Mutations in a nanobody designed against a glutaredoxin family protein

The target, a glutaredoxin family protein from a Spirochaetales bacterium, has the sequence: MSIYEKIPFMQEAGNSTGHEVTVYALSTCGFCKRAIAYLKEKNVAFRYVYVDTLPQDVRQELKTTLRDTFQRSLLYPYLVVDGNQVVTGFVKEKWDELIGITPSGT

The starting binder, a nanobody of 119 residues, has the sequence: EVQLVESGGGLVQPGGSLRLSCAASGRTSSLYMMGWFRQAPGQEREFVALINLLFDQTDYSDSAKGRFTISRDNAKNTVYLQMNSLKPEDTGVYFCAAMEEDEDEFQYWGQGTQVTVSS

Co-folded model of the target and the binder:
């Protein structure tokens, strides 16, 4: 069983962007909450989990897997699109581009 | 390996202002996030303000929005909390906290600085 099958992702309904959107977040992080709220506001279908609420063994396996898979420091929110593209931190313009959301202007 | 020292607390009247400082020293190069928390007697420590040191993004609790501003020195070793329009309910010990990359909890905490808002 892969680590991802052990994760109790919250599933958020919305319009499909043609991409699989996953957000790894911290429950104590306002940036993460703002990112999740943004995706809900844009009516994006996505899934997310608060990593800091996971059981210790699941949490450590997930963190190791993400670092090994994507070769990136874990900085939250941690956006994964289509299982192979990563943005760390809520950088709205990068999120818009990768997910396929129309930018709100410069 | 990181030490955080808060300063700038004191006694102030309602409606007044204070500026808190948090000086970070030691092995600070991997710090990613710094913030302010507060604790009133008999209550749990609560979030006040947060700054992401890589992107200069800020976030605030509902009670702090519009009144408090978190910022940092360009040298990246000191974080500030400007507190305006202070109310008696803002009274408490204010703690600076910091988190390194790859961590999922704040690892480093200062000893706190007392803020008292009273007429």
């Amino acid at each position: 069983m892969s680590i991802y099958e052990k994760i109790p992702f919250m599933q958020e309904a919305g319009n499909s962007t043609g991409h699989e959107v996953t957000v790894y977040a911290l429950s104590t992080c306002g940036f993460c909450k703002r990112a999740i709220a943004y995706l809900k506001e844009k009516n994006v279908a996505f899934r997310y989990v608060y990593v800091d609420t996971l059981p210790q063994d699941v949490r450590q396996e997930l963190k190791t897997t993400l670092r090994d898979t994507f070769q990136r420091s874990l900085l939250y929110p941690y956006l994964v699109v289509d299982g192979n593209q990563v943005v760390t931190g809520f950088v709205k313009e990068k999120w818009d581009e990768l997910i396929g959301i129309t930018p709100s202007g410069t | 390996e990181v030490q955080l020292v808060e300063s700038g607390g004191g006694l102030v009247q309602p409606g007044g202002s204070l500026r808190l400082s948090c000086a970070a020293s030691g092995r600070t190069s991997s710090l990613y996030m710094m913030g302010w928390f507060r604790q009133a007697p008999g209550q749990e420590r609560e979030f006040v303000a947060l700054i992401n040191l890589l992107f200069d993004q800020t976030d605030y609790s509902d009670s702090a929005k519009g009144r408090f501003t978190i910022s940092r020195d360009n040298a990246k070793n000191t974080v500030y909390l400007q507190m305006n329009s202070l109310k008696p309910e803002d009274t408490g010990v204010y703690f600076c906290a910091a988190m390194e990359e790859d961590e999922d909890e704040f690892q480093y905490w200062g000893q706190g600085t007392q803020v008292t808002v009273s007429s």

Numbering is sequential along each chain and follows no antibody scheme. All structures and changes in binding are computed, and none is measured in the laboratory.

The site on the target combines helix residues, including F31, R34, R59, K63 and R67, with loops at L26 to C29, S73 to P77 and G89 to V91. The binder's CDR2 lies over F31 and the G89 loop, CDR1 reaches F31 and L75, and an acidic stretch of CDR3 faces R59, K63 and S73.

The first step, D102I in the binder's CDR3, is predicted to make it bind much worse. The aspartate touches the target's S73, its backbone hydrogen bonds to K63 and L74, and its side chain bonds to the L74 backbone. With isoleucine, no reliable complex emerges. A branched hydrocarbon cannot make that side-chain bond and may also distort the loop.

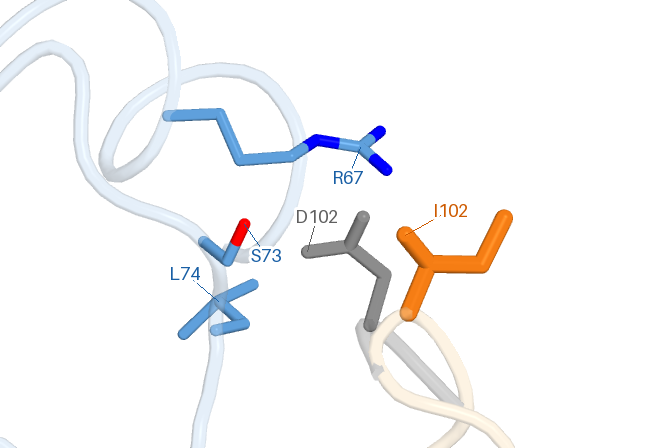
D102I beside the target's R67, S73 and L74, with the old side chain gray, the new one orange and target residues blue. These views use one predicted model apiece and draw its polar contacts as dashes; only those that persist from model to model count as bonds in the text.

The predicted binding of the Y32L variant falls far below that of the starting design. In CDR1, the tyrosine rests against the target's L75 and hydrogen bonds to the Y76 backbone, whereas the leucine variant has no dependable placement. Leucine lacks both ring and hydroxyl, and this step cannot separate the two losses.

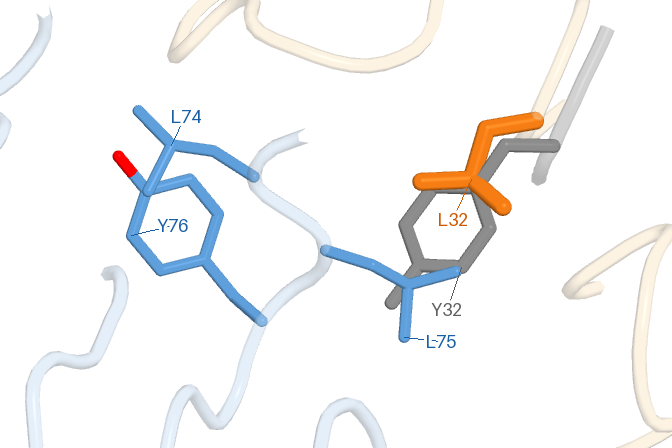
Y32L with the target's L74, L75 and Y76.

L50F, in CDR2, is predicted to be unfavorable for binding. Leucine sits against the target's F31, while phenylalanine only grazes F31 and T28. The larger, more rigid side chain seems to fit this space less well.

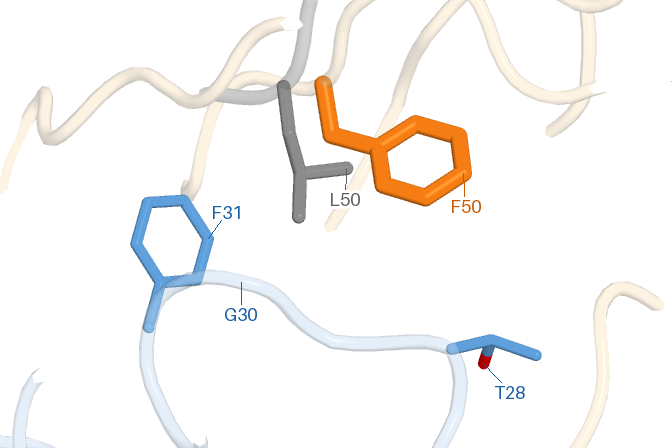
L50F with the target's T28, G30 and F31.

M99L, in CDR3, is expected to strengthen the complex, and it is carried forward. Methionine lies against the target's L26, which leucine merely brushes, so the contacts do not explain the gain. The less flexible leucine may help to hold the loop in shape.

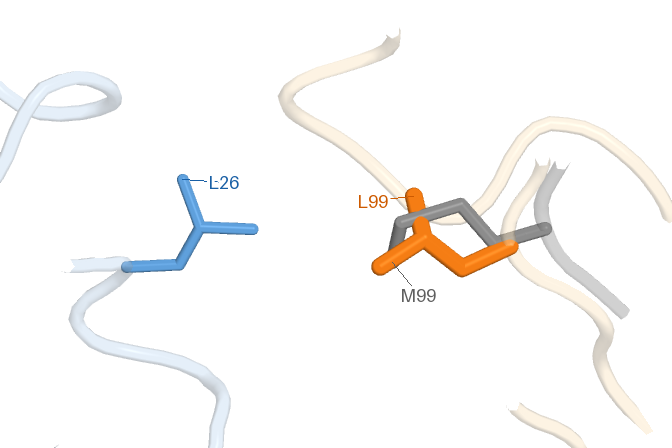
M99L with the target's L26.

Introducing F106L into CDR3 lowers the predicted affinity. The phenylalanine makes only glancing contact with the target's T28, and leucine has no persistent partner on the target. So little contact is lost that the ring may matter more as a support within the binder.

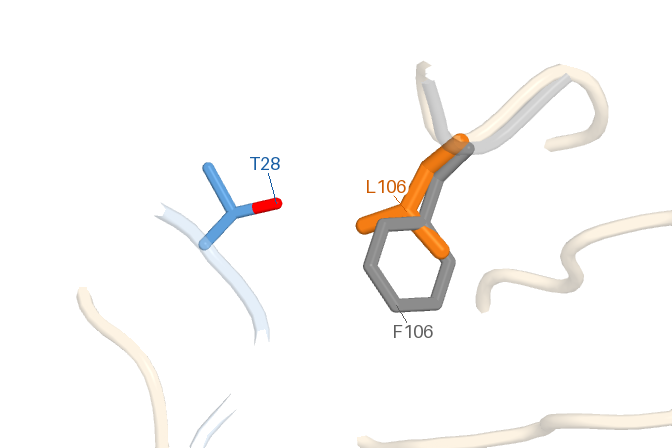
F106L with the target's T28.

N52Y, in CDR2, makes the binder bind better in the prediction and joins M99L in the best design so far. Asparagine contacts only the target's F31. Tyrosine keeps that contact, extends to G89 and hydrogen bonds to the Y76 backbone. Its ring suits the nonpolar surface, and its length plausibly lets it tie separate parts of the site together.

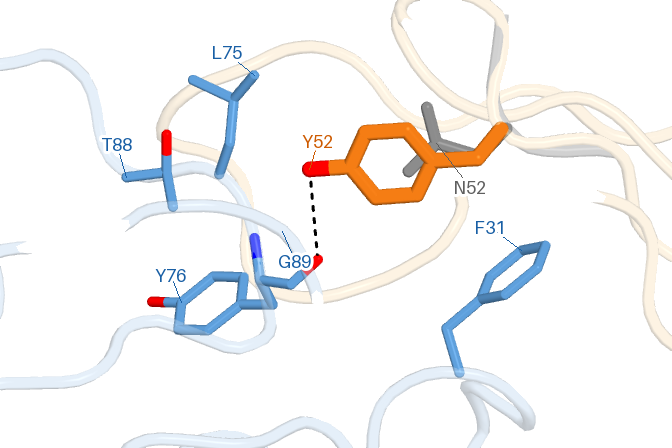
N52Y with the target's F31, L75, Y76, T88 and G89.

The Y52N/E105F/Q107D variant underperforms the best design so far in predicted binding. Restoring asparagine gives up the target's G89 and the bond to the Y76 backbone. In CDR3, F105 exchanges a salt bridge with the target's R59 for nonpolar contact with R59 and D52, and position 107 has no lasting target contact in either form. The binder's D104 gains contact with the target's D52 and a hydrogen bond to Y76. The reversal at 52 is a likely contributor, given the preceding step, but the other mutations may share the cost.

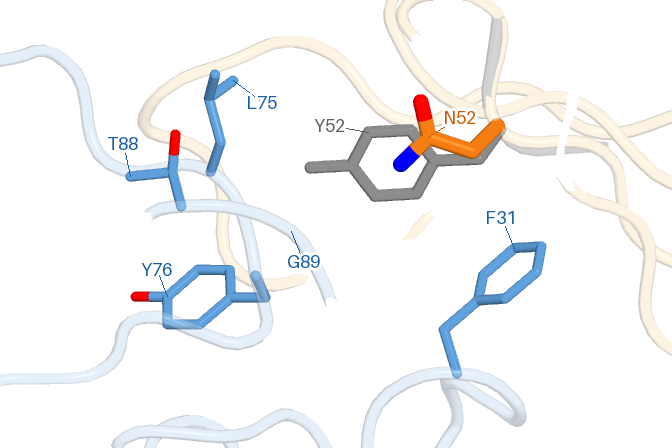
Y52N with the target's F31, L75, Y76, T88 and G89.

Y32N/F55Y/D102T is predicted to be strongly unfavorable, and the complex cannot be modelled with confidence. Beforehand, the binder's Y32 engages the target's L75 and Y76, F55 in CDR2 touches V91, and D102 has by now added a salt bridge with R67 to its earlier bonds. Asparagine removes the ring at 32, tyrosine adds a hydroxyl near a nonpolar partner, and threonine removes the charge at 102. Positions 32 and 102 have each proved sensitive alone, but the loss cannot be apportioned.

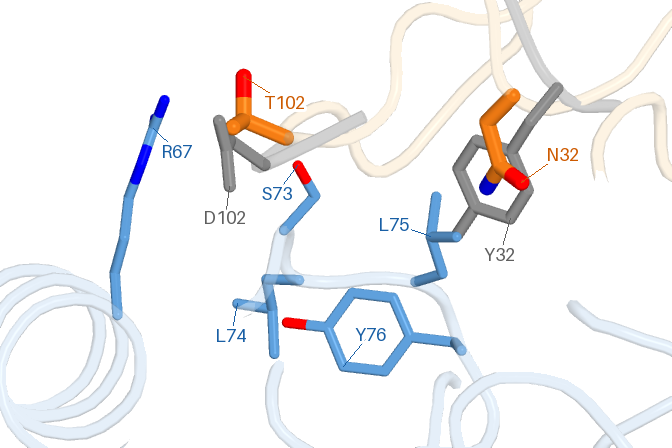
D102T and Y32N with the target's R67, S73, L74, L75 and Y76.

Y32L/E101G/D102T is expected to weaken the complex greatly, and again no trustworthy arrangement is found. Besides altering positions 32 and 102, it removes the CDR3 glutamate that lies along the target's S73 and L75. Since Y32L is very damaging by itself, this step says little about the other two mutations.

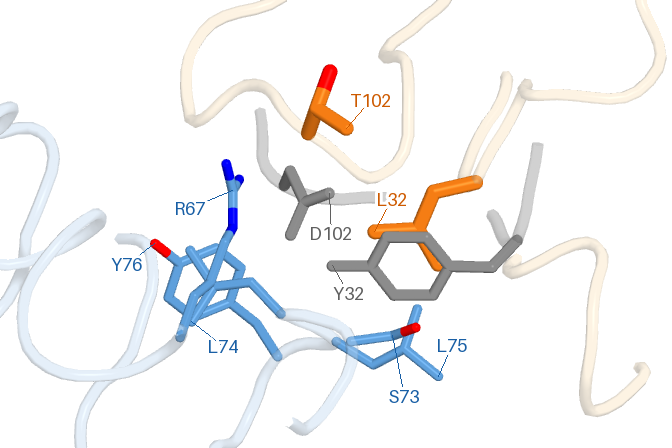
D102T and Y32L with the target's R67, S73, L74, L75 and Y76.

Introducing S30N into CDR1 sharply lowers the predicted affinity. Neither serine nor asparagine makes sustained contact with the target, so the interface offers no explanation. A change in the loop that presents the binder's Y32 is one possibility.

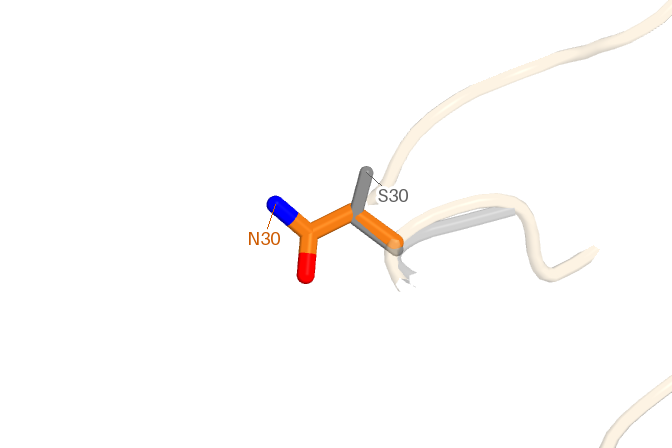
S30N, with no target residue near enough to be drawn.

I51W, in CDR2, is predicted to make the nanobody bind worse. Isoleucine just brushes the target's F31 and tryptophan has no stable target contact, although the binder's F55 gains contact with G89. This position usually points into the nanobody fold, where so bulky a residue could displace its neighbors.

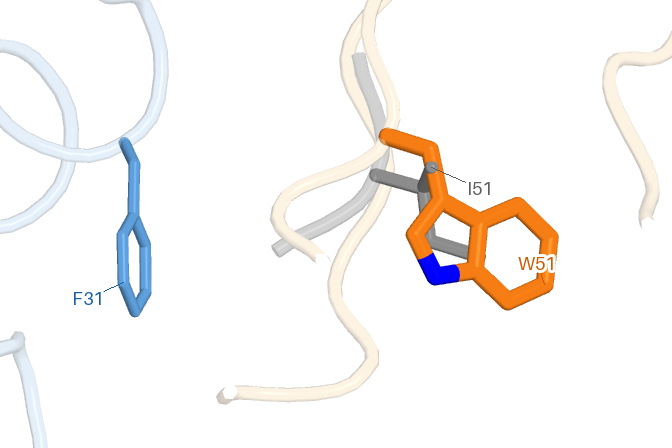
I51W with the target's F31.

The modelled binding of the D104G variant is far poorer than that of the best design so far. This CDR3 aspartate forms salt bridges with the target's R59 and K63, and with glycine the binder finds no convincing position. Glycine leaves the basic patch without this partner and probably loosens the loop too.

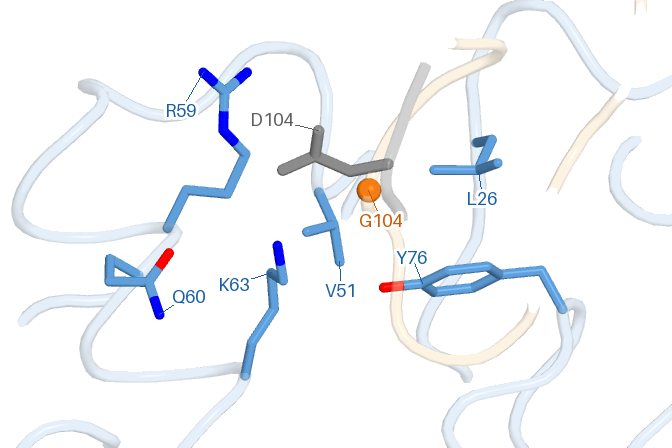
D104G with the target's L26, V51, R59, Q60, K63 and Y76.

M34V, in CDR1, is roughly neutral for predicted binding and is not retained here. Neither residue engages the target consistently, and the binder's F106 loses its contact with T28 at no evident cost. The position appears to tolerate a smaller hydrophobic side chain.

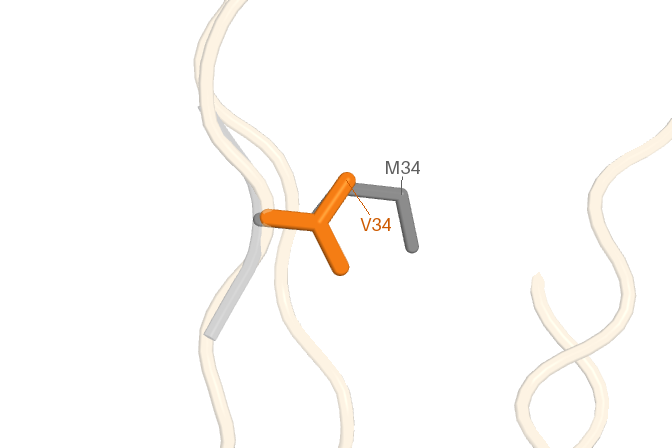
M34V, with no target residue near enough to be drawn.

F55K is expected to weaken the complex. Lysine still touches the target's V91, as phenylalanine does, but the binder's Y52 loses its hydrogen bond to the Y76 backbone. A flexible, charged side chain probably suits this nonpolar spot poorly and may unsettle the nearby tyrosine.

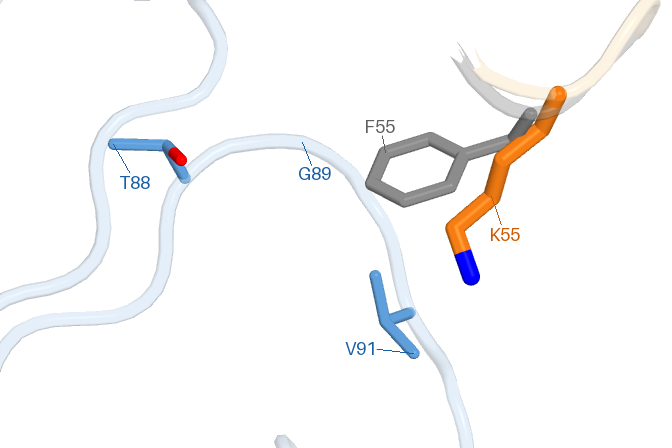
F55K with the target's T88, G89 and V91.

Introducing L50W lowers the predicted affinity by a wide margin. Tryptophan keeps the leucine's contact with the target's F31 and adds G30, so broader contact does not ensure a better outcome. Together with L50F, this suggests a confined space in which the penalty grows with ring size.

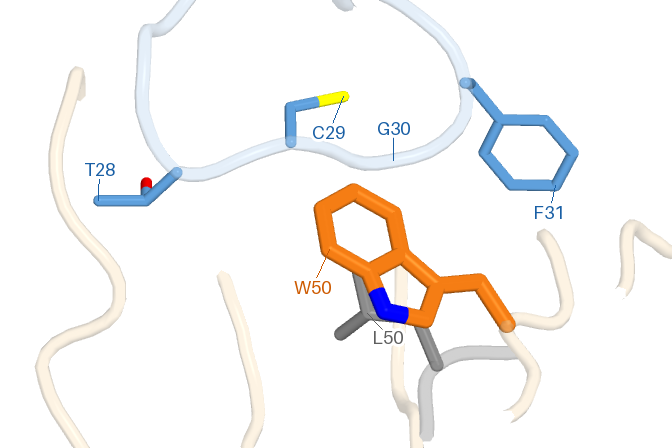
L50W with the target's T28, C29, G30 and F31.

Y32R is predicted to make the binder bind much worse. The tyrosine's contacts with the target's L75 and Y76 give way to a complex too uncertain to interpret. Arginine is long and can donate hydrogen bonds, but its charge is probably ill suited to the surface of L75.

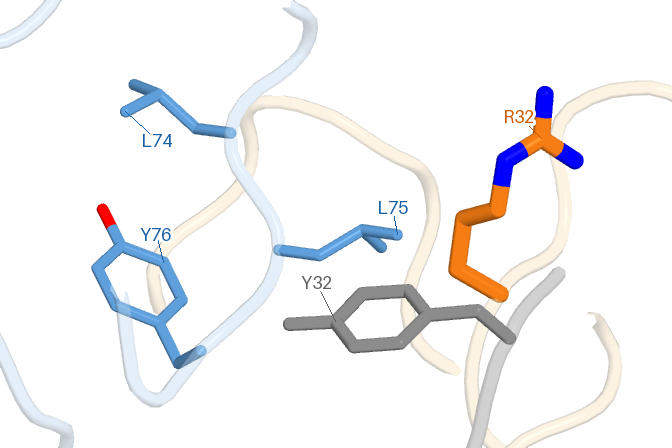
Y32R with the target's L74, L75 and Y76.

The M34V/F55L/Q107G variant outperforms the best design so far in predicted binding, and all three mutations are kept. L55 touches the target's G89 as well as V91, while positions 34 and 107 remain without regular target contact. Elsewhere, the binder's D104 gains contact with the target's D52, and F106 leaves T28. Because M34V alone changes little, the gain may come from a better fit of leucine, from added loop freedom at G107, or from the combination.

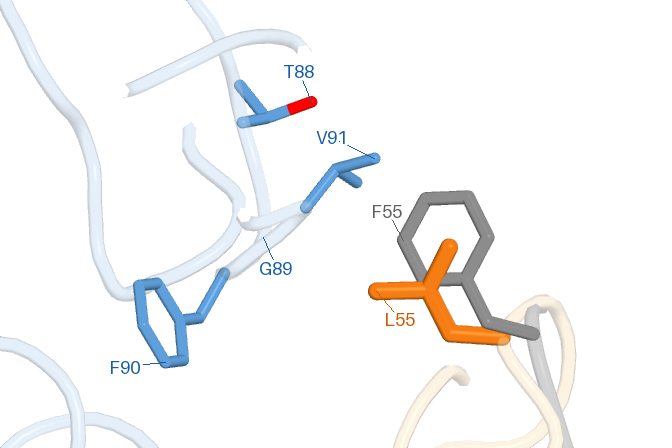
F55L with the target's T88, G89, F90 and V91.

Y32F is approximately neutral for predicted binding, and the tyrosine stays. Phenylalanine loses the hydrogen bond to the target's Y76 backbone but lies against both L75 and Y76, while the binder's E101 loses contact with L75. Set beside the large losses with leucine and arginine, this suggests that the aromatic ring matters more than the hydroxyl.

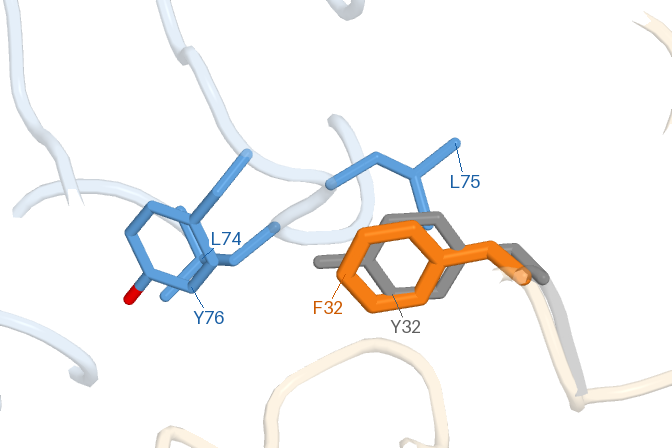
Y32F with the target's L74, L75 and Y76.

The best design overall carries M34V/N52Y/F55L/M99L/Q107G. It is predicted to bind far better than the starting nanobody, and its interface is modelled with confidence. Its sequence is: EVQLVESGGGLVQPGGSLRLSCAASGRTSSLYMVGWFRQAPGQEREFVALIYLLLDQTDYSDSAKGRFTISRDNAKNTVYLQMNSLKPEDTGVYFCAALEEDEDEFGYWGQGTQVTVSS

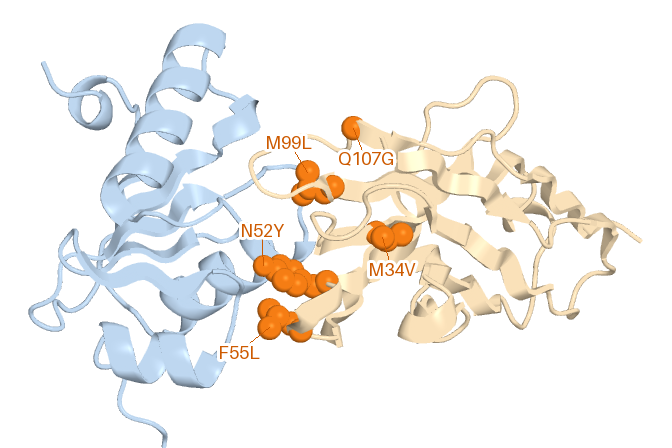
The final complex, with the target pale blue, the binder pale orange and the side chains that differ from the start shown as orange spheres.

For this target, the predictions favor nonpolar side chains of well-matched size beside an acidic CDR3. The binder is best served by an aromatic ring at 32 against the target's L75, leucine at 50 against F31, and tyrosine at 52 spanning F31, G89 and the Y76 backbone. A hydrophobic residue suits 55, near the target's V91, and leucine is preferred to methionine at 99. Aspartates at 102 and 104 answer the target's R59, K63 and R67, with D102 also bonding to the L74 backbone. The binder's M33, Q57, T58, D59 and E101 complete the modelled interface, although none is varied alone.

The predictions argue against large rings at binder positions 50 and 51, loss of the ring at 32, lysine at 55 and removal of either aspartate at 102 or 104. They also favor keeping the binder's S30 and F106, where substitution is costly despite little or no contact with the target.